The starting design was an antibody Fv modelled against a DUF6457 domain-containing protein from Actinomycetes, with its heavy chain lying along a helix of the target. All structures and outcomes described here were computed predictions, and none was tested by experiment.

Target sequence: MTVLDDWVTAACAELGLDPGQVPVPAVLDLARDVAHQVLRPGAPVTAYLLGLAVGRGADPAATAARLSELAGTWPVELGGDPHPRSDPDGPVRD

Starting design: VH: QVQLVQSGAEVKKPGASVKVSCKAFGYTFTSPVMHWVRQAPGQGLEWVGWINLTYGWTRYAQKFQGRVTMTRDTSISTAYMELSRLRSDDTAVYYCARKHQYHWRVFGSWGQGTMVTVSS VL: DIQMTQSPSSVSASVGDRVTIACQASQYIYNDLNWYQQRPGKAPQLLIYKASTLQSGVPSRFSGSGSGTDFTLTINSLQPEDFATYYCQQDSKPPFTFGGGTKLEIK

Computed backbone of the complex, before any changes:
């Protein structure tokens, strides 16, 4: 019913994939965690990494959860932005 | 099924420190975010922080920053929370809570709680 | 910090009643809202996560709804074991804050 749902359906048809097997909410949650806690360009890269792991036989739900946990607990001092806009409780250097 | 067993009740004087332990039984230590939450008597719930048990990375609520330290000993599947410079308003039951299987920010399983009483 | 306002603070109801508990976030939290039940003297237990998903083993008389800032827990056909305190909790942004609780008492 959304533009995203329509796009995923069309992209899956192009690739010969079942759109019912695409865990869109989990991927979006993962992308948000990476964008906010690590850095924004990491979100699409991590989504691709998830796809590679799943393509090699990893469980989609478990793998997305593991990556989301890694990203969400990533130390702020290791991320690319020393002042993440959405994380006022992160470590403060100055 | 994972079971969390916490250390026993503690009575402390203001200015002291307390270290609460939380031992996990059952095998899920491979994906181990542990949260700590407290509840003052007759009051609501307050998140203290989390520890990533694999890497030791931590995040604390600002009001505890500088007074709380969360650690773990992976060889015995145990997480610890130490709170220093105790005040009477730190009197509370302290819970450890293991993340939900698929959602690390959701508190899936809870320890039985450890009462910490701070009185002169 | 995201403040969670829960209402009512207490409610008296009878077995068989339908009860609705509201929770409001001070900022947009998508569907990052969880509900916990705490019986007297016990640790809290997860009921609902992601606003509307029932935790395994939770009876279907419990339901959650809402998104953004306004959320609701509904208990249909109350049972004796449902008399407890209920907390909402946001997990969108640390610190992961809780509502003040709603005590559900037998009438």
């Amino acid at each position: 019913m959304t533009v995203l749902d329509d796009w995923v359906t069309a992209a899956c048809a192009e690739l010969g994939l079942d759109p019912g097997q695409v865990p869109v909410p989990a991927v979006l949650d993962l992308a948000r965690d990476v964008a906010h806690q690590v850095l924004r360009p990491g979100a699409p890269v991590t989504a691709y990494l998830l796809g590679l792991a799943v393509g090699r036989g990893a469980d989609p739900a478990a793998t997305a959860a593991r990556l989301s946990e890694l990203a969400g607990t990533w130390p702020v001092e290791l991320g690319g932005d020393p002042h993440p806009r959405s994380d006022p409780d992160g470590p403060v250097r100055d | 099924q994972v079971q969390l067993v916490q250390s026993g009740a503690e009575v402390k004087k203001p200015g002291a420190s307390v270290k609460v332990s939380c031992k996990a039984f059952g095998y899920t230590f491979t994906s181990p975010v542990m949260h700590w939450v407290r509840q003052a008597p007759g009051q609501g719930l307050e998140w203290v922080g989390w520890i990533n048990l694999t890497y030791g990375w931590t995040r604390y609520a600002q009001k505890f920053q500088g007074r709380v330290t969360m650690t773990r000993d992976t060889s015995i599947s145990t997480a610890y929370m130490e709170l220093s410079r105790l005040r009477s308003d730190d009197t509370a039951v302290y819970y450890c809570a293991r993340k939900h299987q698929y959602h690390w920010r959701v508190f899936g399983s809870w320890g039985q709680g450890t009462m910490v009483t701070v009185s002169s | 910090d995201i403040q969670m306002t829960q209402s009512p603070s207490s409610v008296s109801a009878s077995v068989g009643d339908r009860v609705t508990i509201a929770c409001q976030a001070s900022q947009y939290i998508y569907n990052d809202l969880n509900w916990y039940q705490q019986r007297p003297g016990k640790a809290p237990q997860l009921l609902i996560y992601k606003a509307s998903t029932l935790q395994s083993g939770v009876p279907s008389r419990f339901s959650g709804s809402g998104s953004g800032t306004d959320f609701t827990l509904t208990i249909n056909s109350l049972q004796p074991e449902d008399f407890a305190t209920y907390y909402c909790q946001q997990d969108s942004k640390p610190p992961f804050t809780f509502g003040g609780g709603t005590k559900l008492e037998i009438k």

Residues are numbered sequentially along each chain. Heavy-chain Val33, Lys99 and Trp104 gathered around target Glu69, while heavy-chain Trp50, Asn52, Tyr55 and Trp57 covered the surface from target Leu70 to Pro75. At a separate, charged patch, heavy-chain Arg105 paired with target Asp33, and light-chain Asp32 and Lys50 paired with target Arg32 and Asp29, respectively.

## Step 1: Light-chain Ser92

Aspartate in place of light-chain Ser92 was predicted to preserve affinity. The serine, in CDR-L3, only grazed target Arg32, and the aspartate found no lasting partner, so the added charge apparently went unused. The starting design was retained.

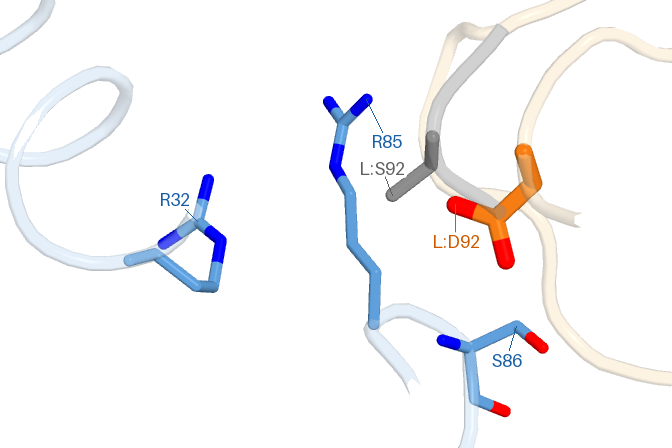
Aspartate in place of light-chain Ser92 near target Arg32, Arg85 and Ser86, with the old side chain gray, the new one orange and target residues blue. Each close-up shows one of several predicted models, with close polar atoms joined by dashes; the description keeps to bonds found in a majority of the models.

## Step 2: Light-chain Lys93

When glutamate was put in place of light-chain Lys93, predicted binding stayed about level. This CDR-L3 lysine had no stable contact with the target. The pose shifted and the glutamate brushed target Pro84 and Arg85, perhaps too lightly to matter, and it was not kept.

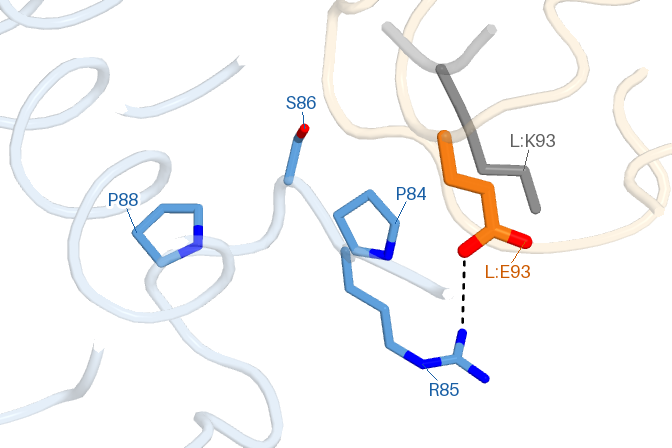
Glutamate in place of light-chain Lys93, with target Pro84, Arg85 and Ser86.

## Step 3: Light-chain Lys93

Arginine in place of light-chain Lys93 yielded a binder expected to hold the target about as firmly as the best design so far. Arginine preserved the positive charge and, like lysine, made no persistent contact. The lysine stayed.

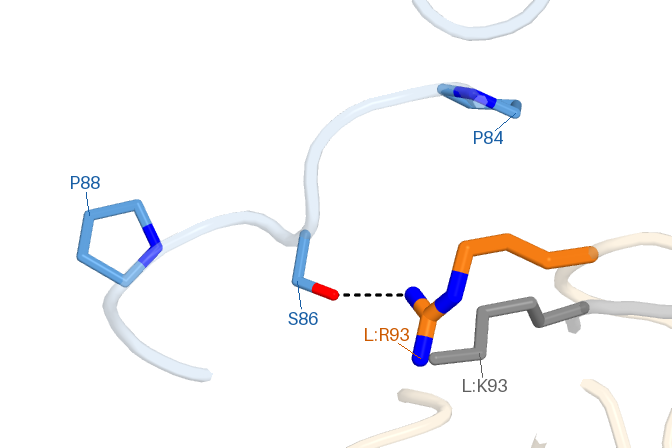
Arginine in place of light-chain Lys93, with target Pro84, Ser86 and Pro88.

## Step 4: CDR-H1 and CDR-H2

With arginine in place of Val33, glutamine in place of Trp50, tryptophan in place of Asn52 and isoleucine in place of Trp57, all in the heavy chain, computed binding came out far weaker. Val33 had touched target Glu69, and the others had packed around target Thr73, with Asn52 adding a hydrogen bond. The variant could not be placed reliably, and no single mutation could be blamed.

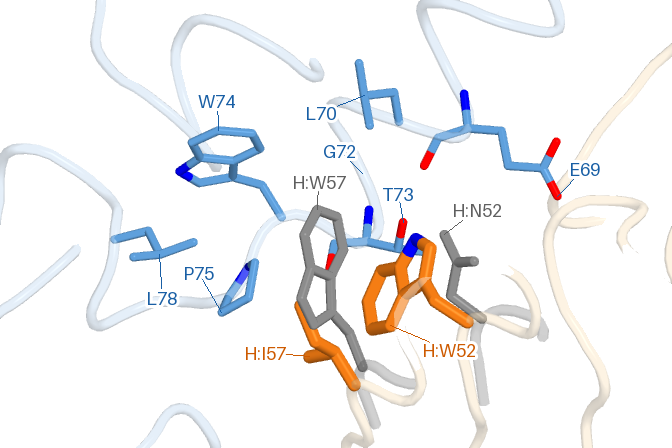
Isoleucine in place of heavy-chain Trp57 and tryptophan in place of heavy-chain Asn52, laid onto the earlier pose beside target Leu70, Thr73 and Trp74.

## Step 5: Heavy-chain Trp57

With methionine in place of heavy-chain Trp57, modelled binding appeared diminished. The CDR-H2 indole had rested against target Leu70, Thr73, Trp74 and Pro75. The new pose was uncertain, but a thin, flexible side chain probably could not cover so broad a surface.

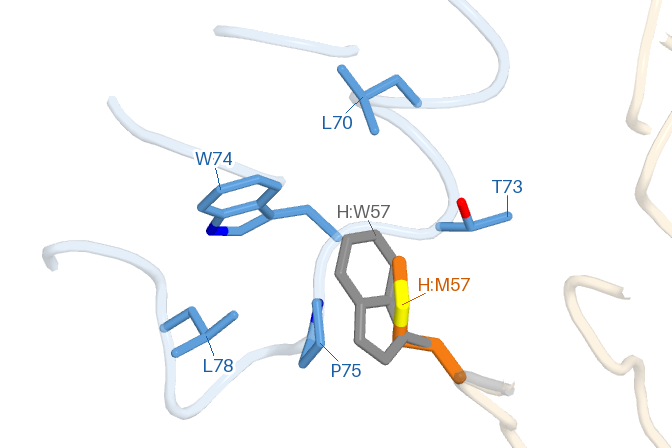
Methionine in place of heavy-chain Trp57, laid onto the earlier pose beside target Leu70, Thr73, Trp74 and Pro75.

## Step 6: Heavy-chain Tyr55

For leucine in place of heavy-chain Tyr55, the predicted verdict was a severely impaired binder. The CDR-H2 tyrosine had leaned on target Leu70, and no dependable pose emerged without it. Hydrophobicity alone seemed insufficient, although this modest contact did not explain the size of the loss.

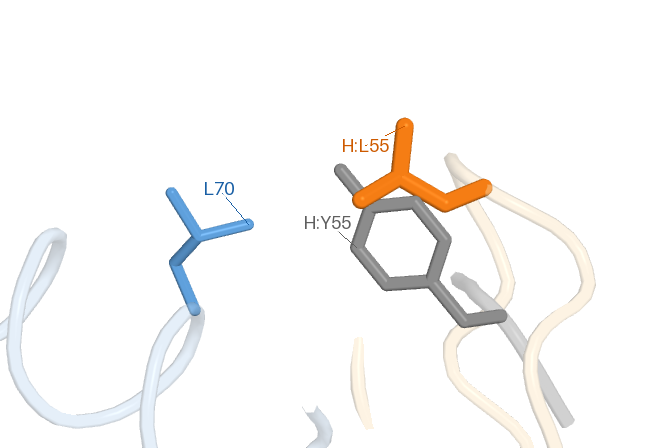
Leucine in place of heavy-chain Tyr55, with target Leu70.

## Step 7: Heavy-chain Arg105

Glutamate in place of heavy-chain Arg105 was predicted to lower affinity sharply. The CDR-H3 arginine had formed a salt bridge with target Asp33 while lying near the like-charged target Arg32. Reversing its charge plausibly turned that bridge into a repulsion, though the variant's pose was too uncertain to confirm this.

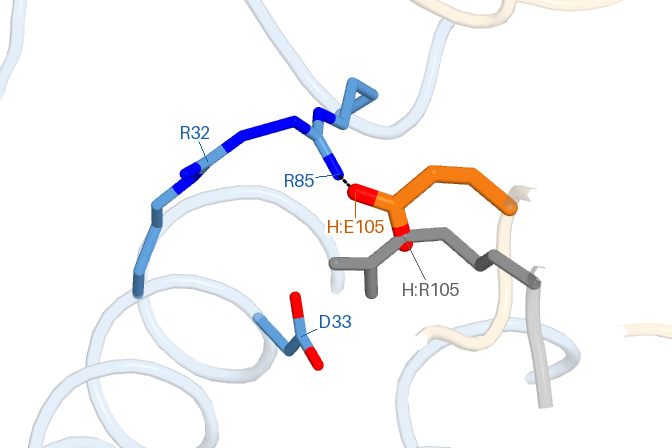
Glutamate in place of heavy-chain Arg105, with target Arg32, Asp33 and Arg85.

## Step 8: Light-chain Lys93

When aspartate was put in place of light-chain Lys93, predicted binding went up. Where lysine had been idle, aspartate packed against target Pro84 and Arg85 and hydrogen-bonded to the backbone of Arg85 and Ser86 and to the Ser86 side chain. The pose shifted, bringing light-chain Gln27 onto target Ser86 and Pro88, but also heavy-chain Arg105 near the positive target Arg85.

Since glutamate had brought no gain, charge alone was an unlikely explanation. The shorter aspartate probably held its carboxylate at a better distance from the target loop's hydrogen-bond donors. This variant became the best design so far.

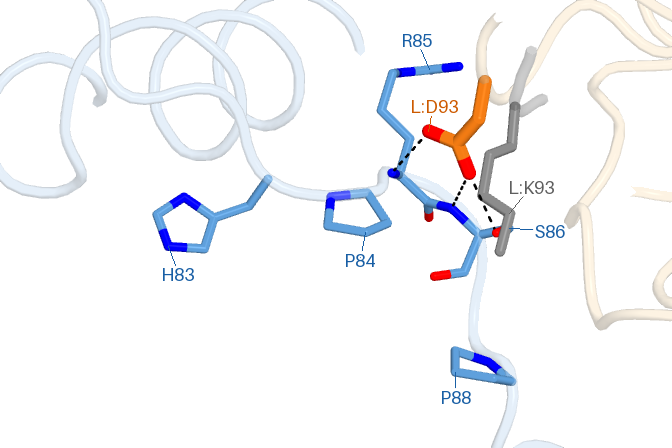
Aspartate in place of light-chain Lys93, with target Pro84, Arg85 and Ser86.

## Step 9: CDR-H2, CDR-H3 and CDR-L1

Phenylalanine and glutamine in place of heavy-chain Trp57 and Arg105, with tryptophan and glutamine in place of light-chain Tyr28 and Ile29, yielded a binder expected to grip far less firmly. Trp57 had by now extended its packing to target Leu78, and Arg105 still paired with target Asp33. Tyr28 had lain against target Asp87, Gly90 and Pro91, while Ile29 skimmed target Ser86. A smaller ring at 57 and the missing charge at 105 may both have contributed, but no trustworthy pose was obtained.

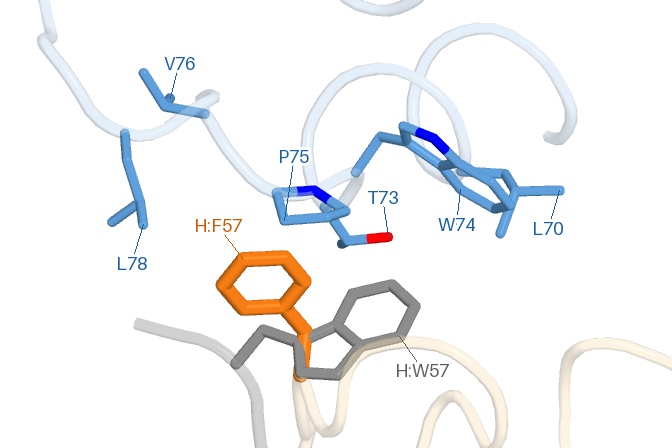
Phenylalanine in place of heavy-chain Trp57, with target Leu70, Trp74, Pro75 and Leu78.

## Step 10: Heavy-chain Val33

With histidine in place of heavy-chain Val33, computed binding came out weaker than for the best design so far. The CDR-H1 histidine kept valine's packing and backbone hydrogen bond to target Glu69 and added a side-chain hydrogen bond. Elsewhere, light-chain Asp70 lost touch with target Arg93. The local contacts did not account for the decline, showing that an extra hydrogen bond need not improve a design.

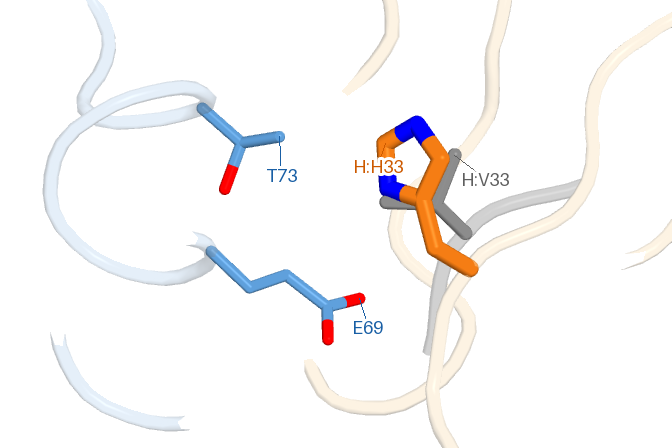
Histidine in place of heavy-chain Val33, with target Glu69 and Thr73.

## Step 11: CDR-H1, CDR-H3 and CDR-L1

In the presence of arginine and lysine in place of heavy-chain Val33 and Trp104, and tyrosine and methionine in place of light-chain Gln27 and Tyr28, modelled binding appeared greatly diminished. Trp104 had covered target Glu69, Gly72 and Thr73 and bonded to the backbone of target Ser68, while the light-chain pair had held the loop around target Pro88. No reliable pose remained. Positive charges at positions facing target Glu69 evidently did not rescue the combination.

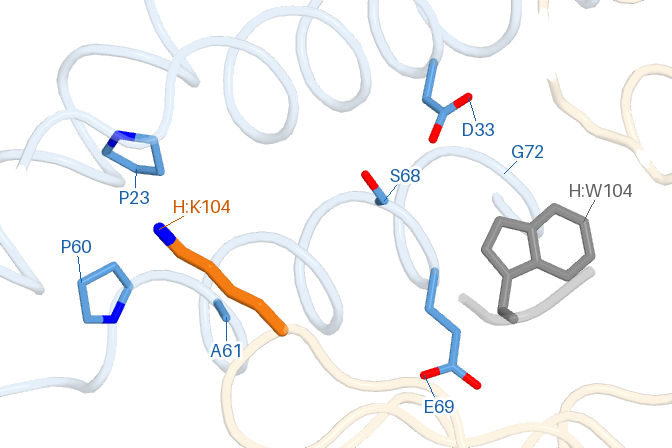
Lysine in place of heavy-chain Trp104, laid onto the earlier pose beside target Ser68, Glu69 and Gly72.

## Step 12: CDR-H2, CDR-L1 and CDR-L3

For glutamate in place of heavy-chain Trp50, with arginine, serine and tryptophan in place of light-chain Gln27, Tyr28 and Asp93, the prediction was a much poorer binder. These mutations removed an aromatic neighbour of target Thr73 and side chains that had held the target loop from Pro84 to Pro91. Both regions may have suffered, but the new contacts could not be established.

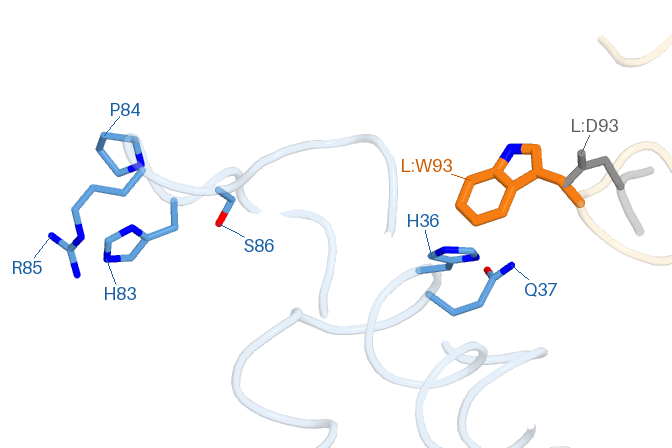
Tryptophan in place of light-chain Asp93, with target Pro84, Arg85 and Ser86.

## Step 13: CDR-H3, CDR-L1 and CDR-L3

Serine in place of heavy-chain Trp104, with lysine, leucine and tryptophan in place of light-chain Tyr28, Ile29 and Asp93, was predicted to reduce affinity greatly. Serine was probably too small to replace the indole against the target helix, and tryptophan lacked the carboxylate that had engaged target Arg85 and Ser86. The pose was unresolved, and the effects could not be separated.

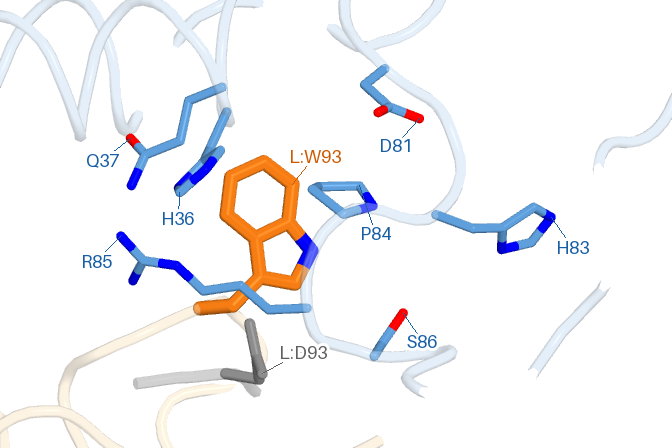
Tryptophan in place of light-chain Asp93, with target His83, Arg85 and Ser86.

## Step 14: CDR-H1, CDR-H2, CDR-L1 and CDR-L3

When tyrosine and glutamate were put in place of heavy-chain Pro32 and Trp50, and histidine and glutamate in place of light-chain Tyr30 and Ser92, predicted binding went down. Pro32 had scarcely reached target Glu69, and the Ser92 backbone had bonded to target Arg85. Trp50 and Tyr30 had rested on target Thr73 and Arg32, respectively. Disturbed aromatic packing was one possible cause, although the variant had no clear placement.

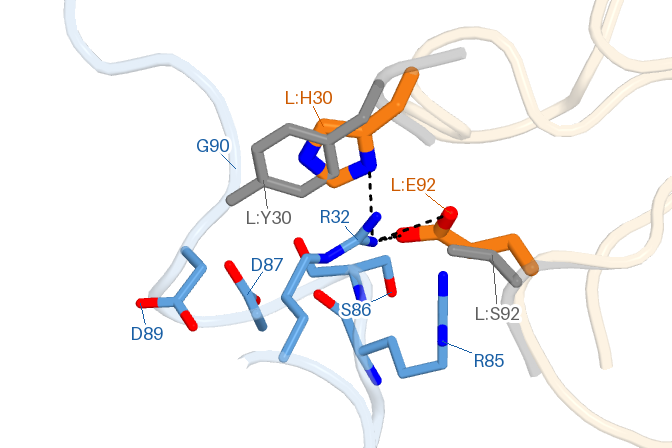
Glutamate and histidine in place of light-chain Ser92 and Tyr30, with target Arg32, Arg85 and Ser86.

## Step 15: CDR-H1, CDR-H3 and CDR-L3

Threonine, glycine and proline in place of heavy-chain Val33, Lys99 and Gln101, with aspartate in place of light-chain Ser92, yielded a binder expected to grip more firmly. Gly99 gave up lysine's salt bridge to target Glu69, but Thr33 and heavy-chain Ser31 supplied new hydrogen bonds to that glutamate. Whereas Gln101 had only brushed target Ala65, the Pro101 backbone bonded to target Arg66. Asp92 formed a salt bridge with target Arg85 and a hydrogen bond with target Ser86.

Other contacts lapsed, including the hydrogen bonds from heavy-chain Trp104 to target Ser68 and from light-chain Tyr28 to target Asp87. No one mutation could be credited. Light-chain Asp92 had been neutral in step 1, so its new contacts may have depended on the shifted pose or the accompanying mutations. All four were carried forward.

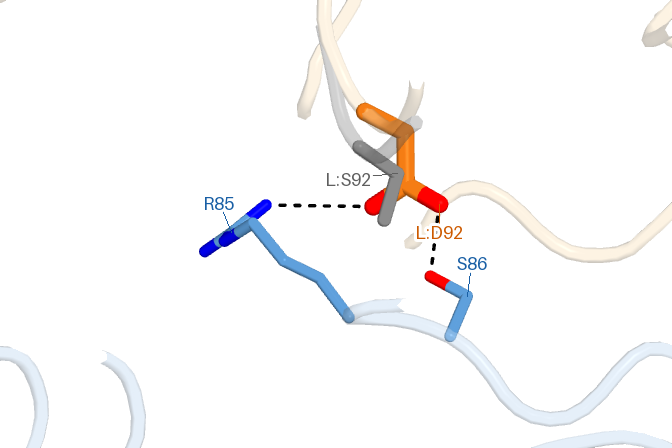
Aspartate in place of light-chain Ser92, with target Arg85 and Ser86.

## Step 16: Heavy-chain Asn52

With histidine in place of heavy-chain Asn52, computed binding came out about equal to that of the best design so far. Histidine kept the packing against target Thr73 but lost the hydrogen bond. Changes elsewhere may have balanced out: heavy-chain Arg59 reached target Pro82, for example, while heavy-chain Trp57 left target Leu78. The asparagine was retained.

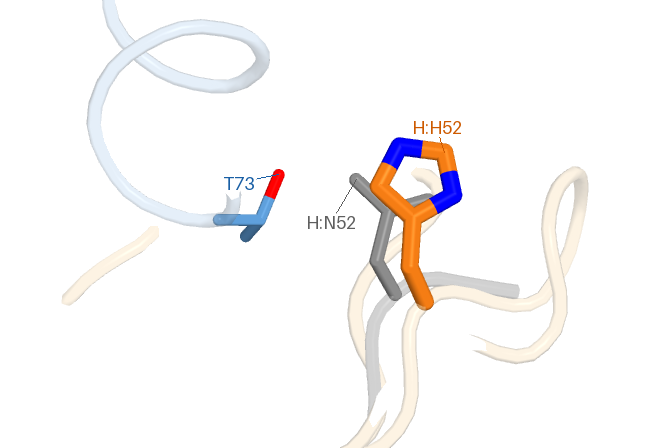
Histidine in place of heavy-chain Asn52, with target Thr73.

## Step 17: Light-chain Tyr28

With histidine in place of light-chain Tyr28, modelled binding appeared essentially unaffected. In this background either CDR-L1 ring made only glancing contact with target Ser86, so there was apparently little to gain or lose. The tyrosine stayed.

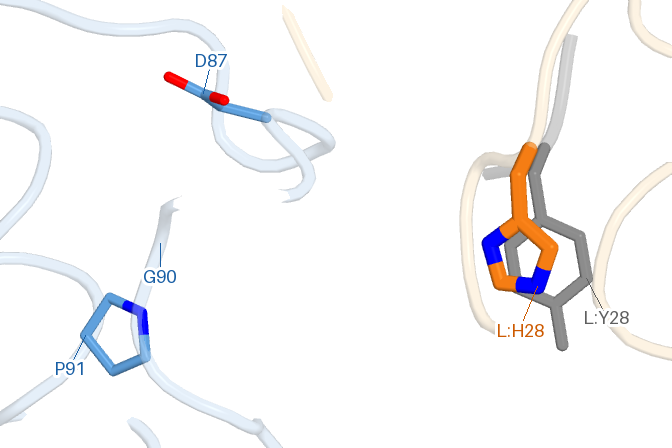
Histidine in place of light-chain Tyr28, with target Asp87, Gly90 and Pro91.

## Step 18: Light-chain Tyr30

For aspartate in place of light-chain Tyr30, the predicted verdict was an improved binder. The CDR-L1 tyrosine had packed against target Arg32, whereas aspartate formed a salt bridge with it, probably a better match for its positive charge. Light-chain Tyr28 settled onto target Ser86 and bonded backbone to backbone with target Pro88, and heavy-chain Phe29 met target Arg66. Light-chain Asp92 lost its salt bridge to target Arg85. The mutation was kept.

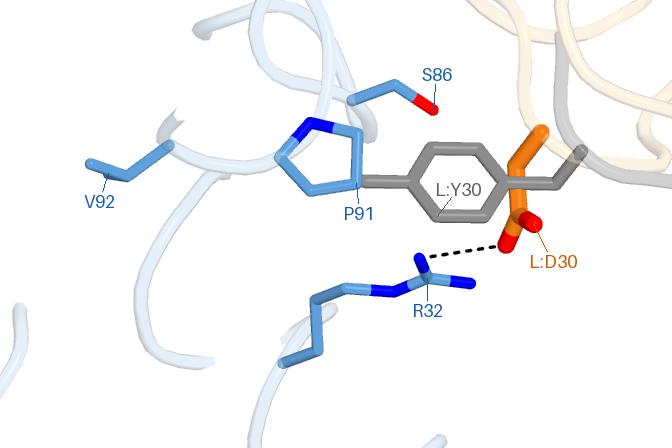
Aspartate in place of light-chain Tyr30, with target Arg32 and Ser86.

## The resulting interface

The best design overall came from step 18: VH: QVQLVQSGAEVKKPGASVKVSCKAFGYTFTSPTMHWVRQAPGQGLEWVGWINLTYGWTRYAQKFQGRVTMTRDTSISTAYMELSRLRSDDTAVYYCARGHPYHWRVFGSWGQGTMVTVSS VL: DIQMTQSPSSVSASVGDRVTIACQASQYIDNDLNWYQQRPGKAPQLLIYKASTLQSGVPSRFSGSGSGTDFTLTINSLQPEDFATYYCQQDDDPPFTFGGGTKLEIK

It carried heavy-chain Thr33, Gly99 and Pro101 and light-chain Asp30, Asp92 and Asp93. Its predicted binding was far better than that of the starting design, with moderate confidence in the modelled interface.

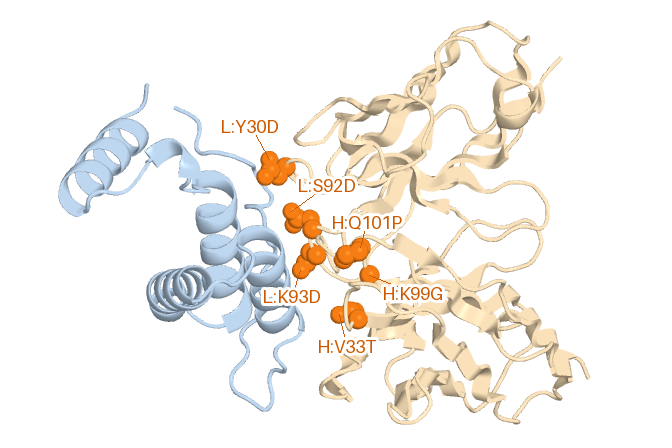
The final complex, with the target pale blue, the binder pale orange and side chains that differ from the start as orange spheres.

Along the target surface from Glu69 to Leu78, the predictions favored large aromatic side chains. Single mutations supported heavy-chain Tyr55 and Trp57, while the case for heavy-chain Trp50 and Trp104 rested on contacts and combined mutations. Target Glu69 was well served by the small hydroxyl-bearing heavy-chain Ser31 and Thr33, without a salt bridge.

Facing target Arg32 and the Pro84 to Ser86 loop, the predictions favored short acidic side chains: aspartate at light-chain positions 30 and 93, each supported alone, and at 92 as part of a group. In the final model, light-chain Asp92 held the hydrogen bonds to that stretch, while Asp93 rested against target Pro84.

The changes to avoid, by the same predictions, were aliphatic replacements for the CDR-H2 aromatics, histidine and possibly other large residues at heavy-chain position 33, and charge reversal at heavy-chain Arg105, although that was tested only in the starting design and its salt bridge was absent from the final model.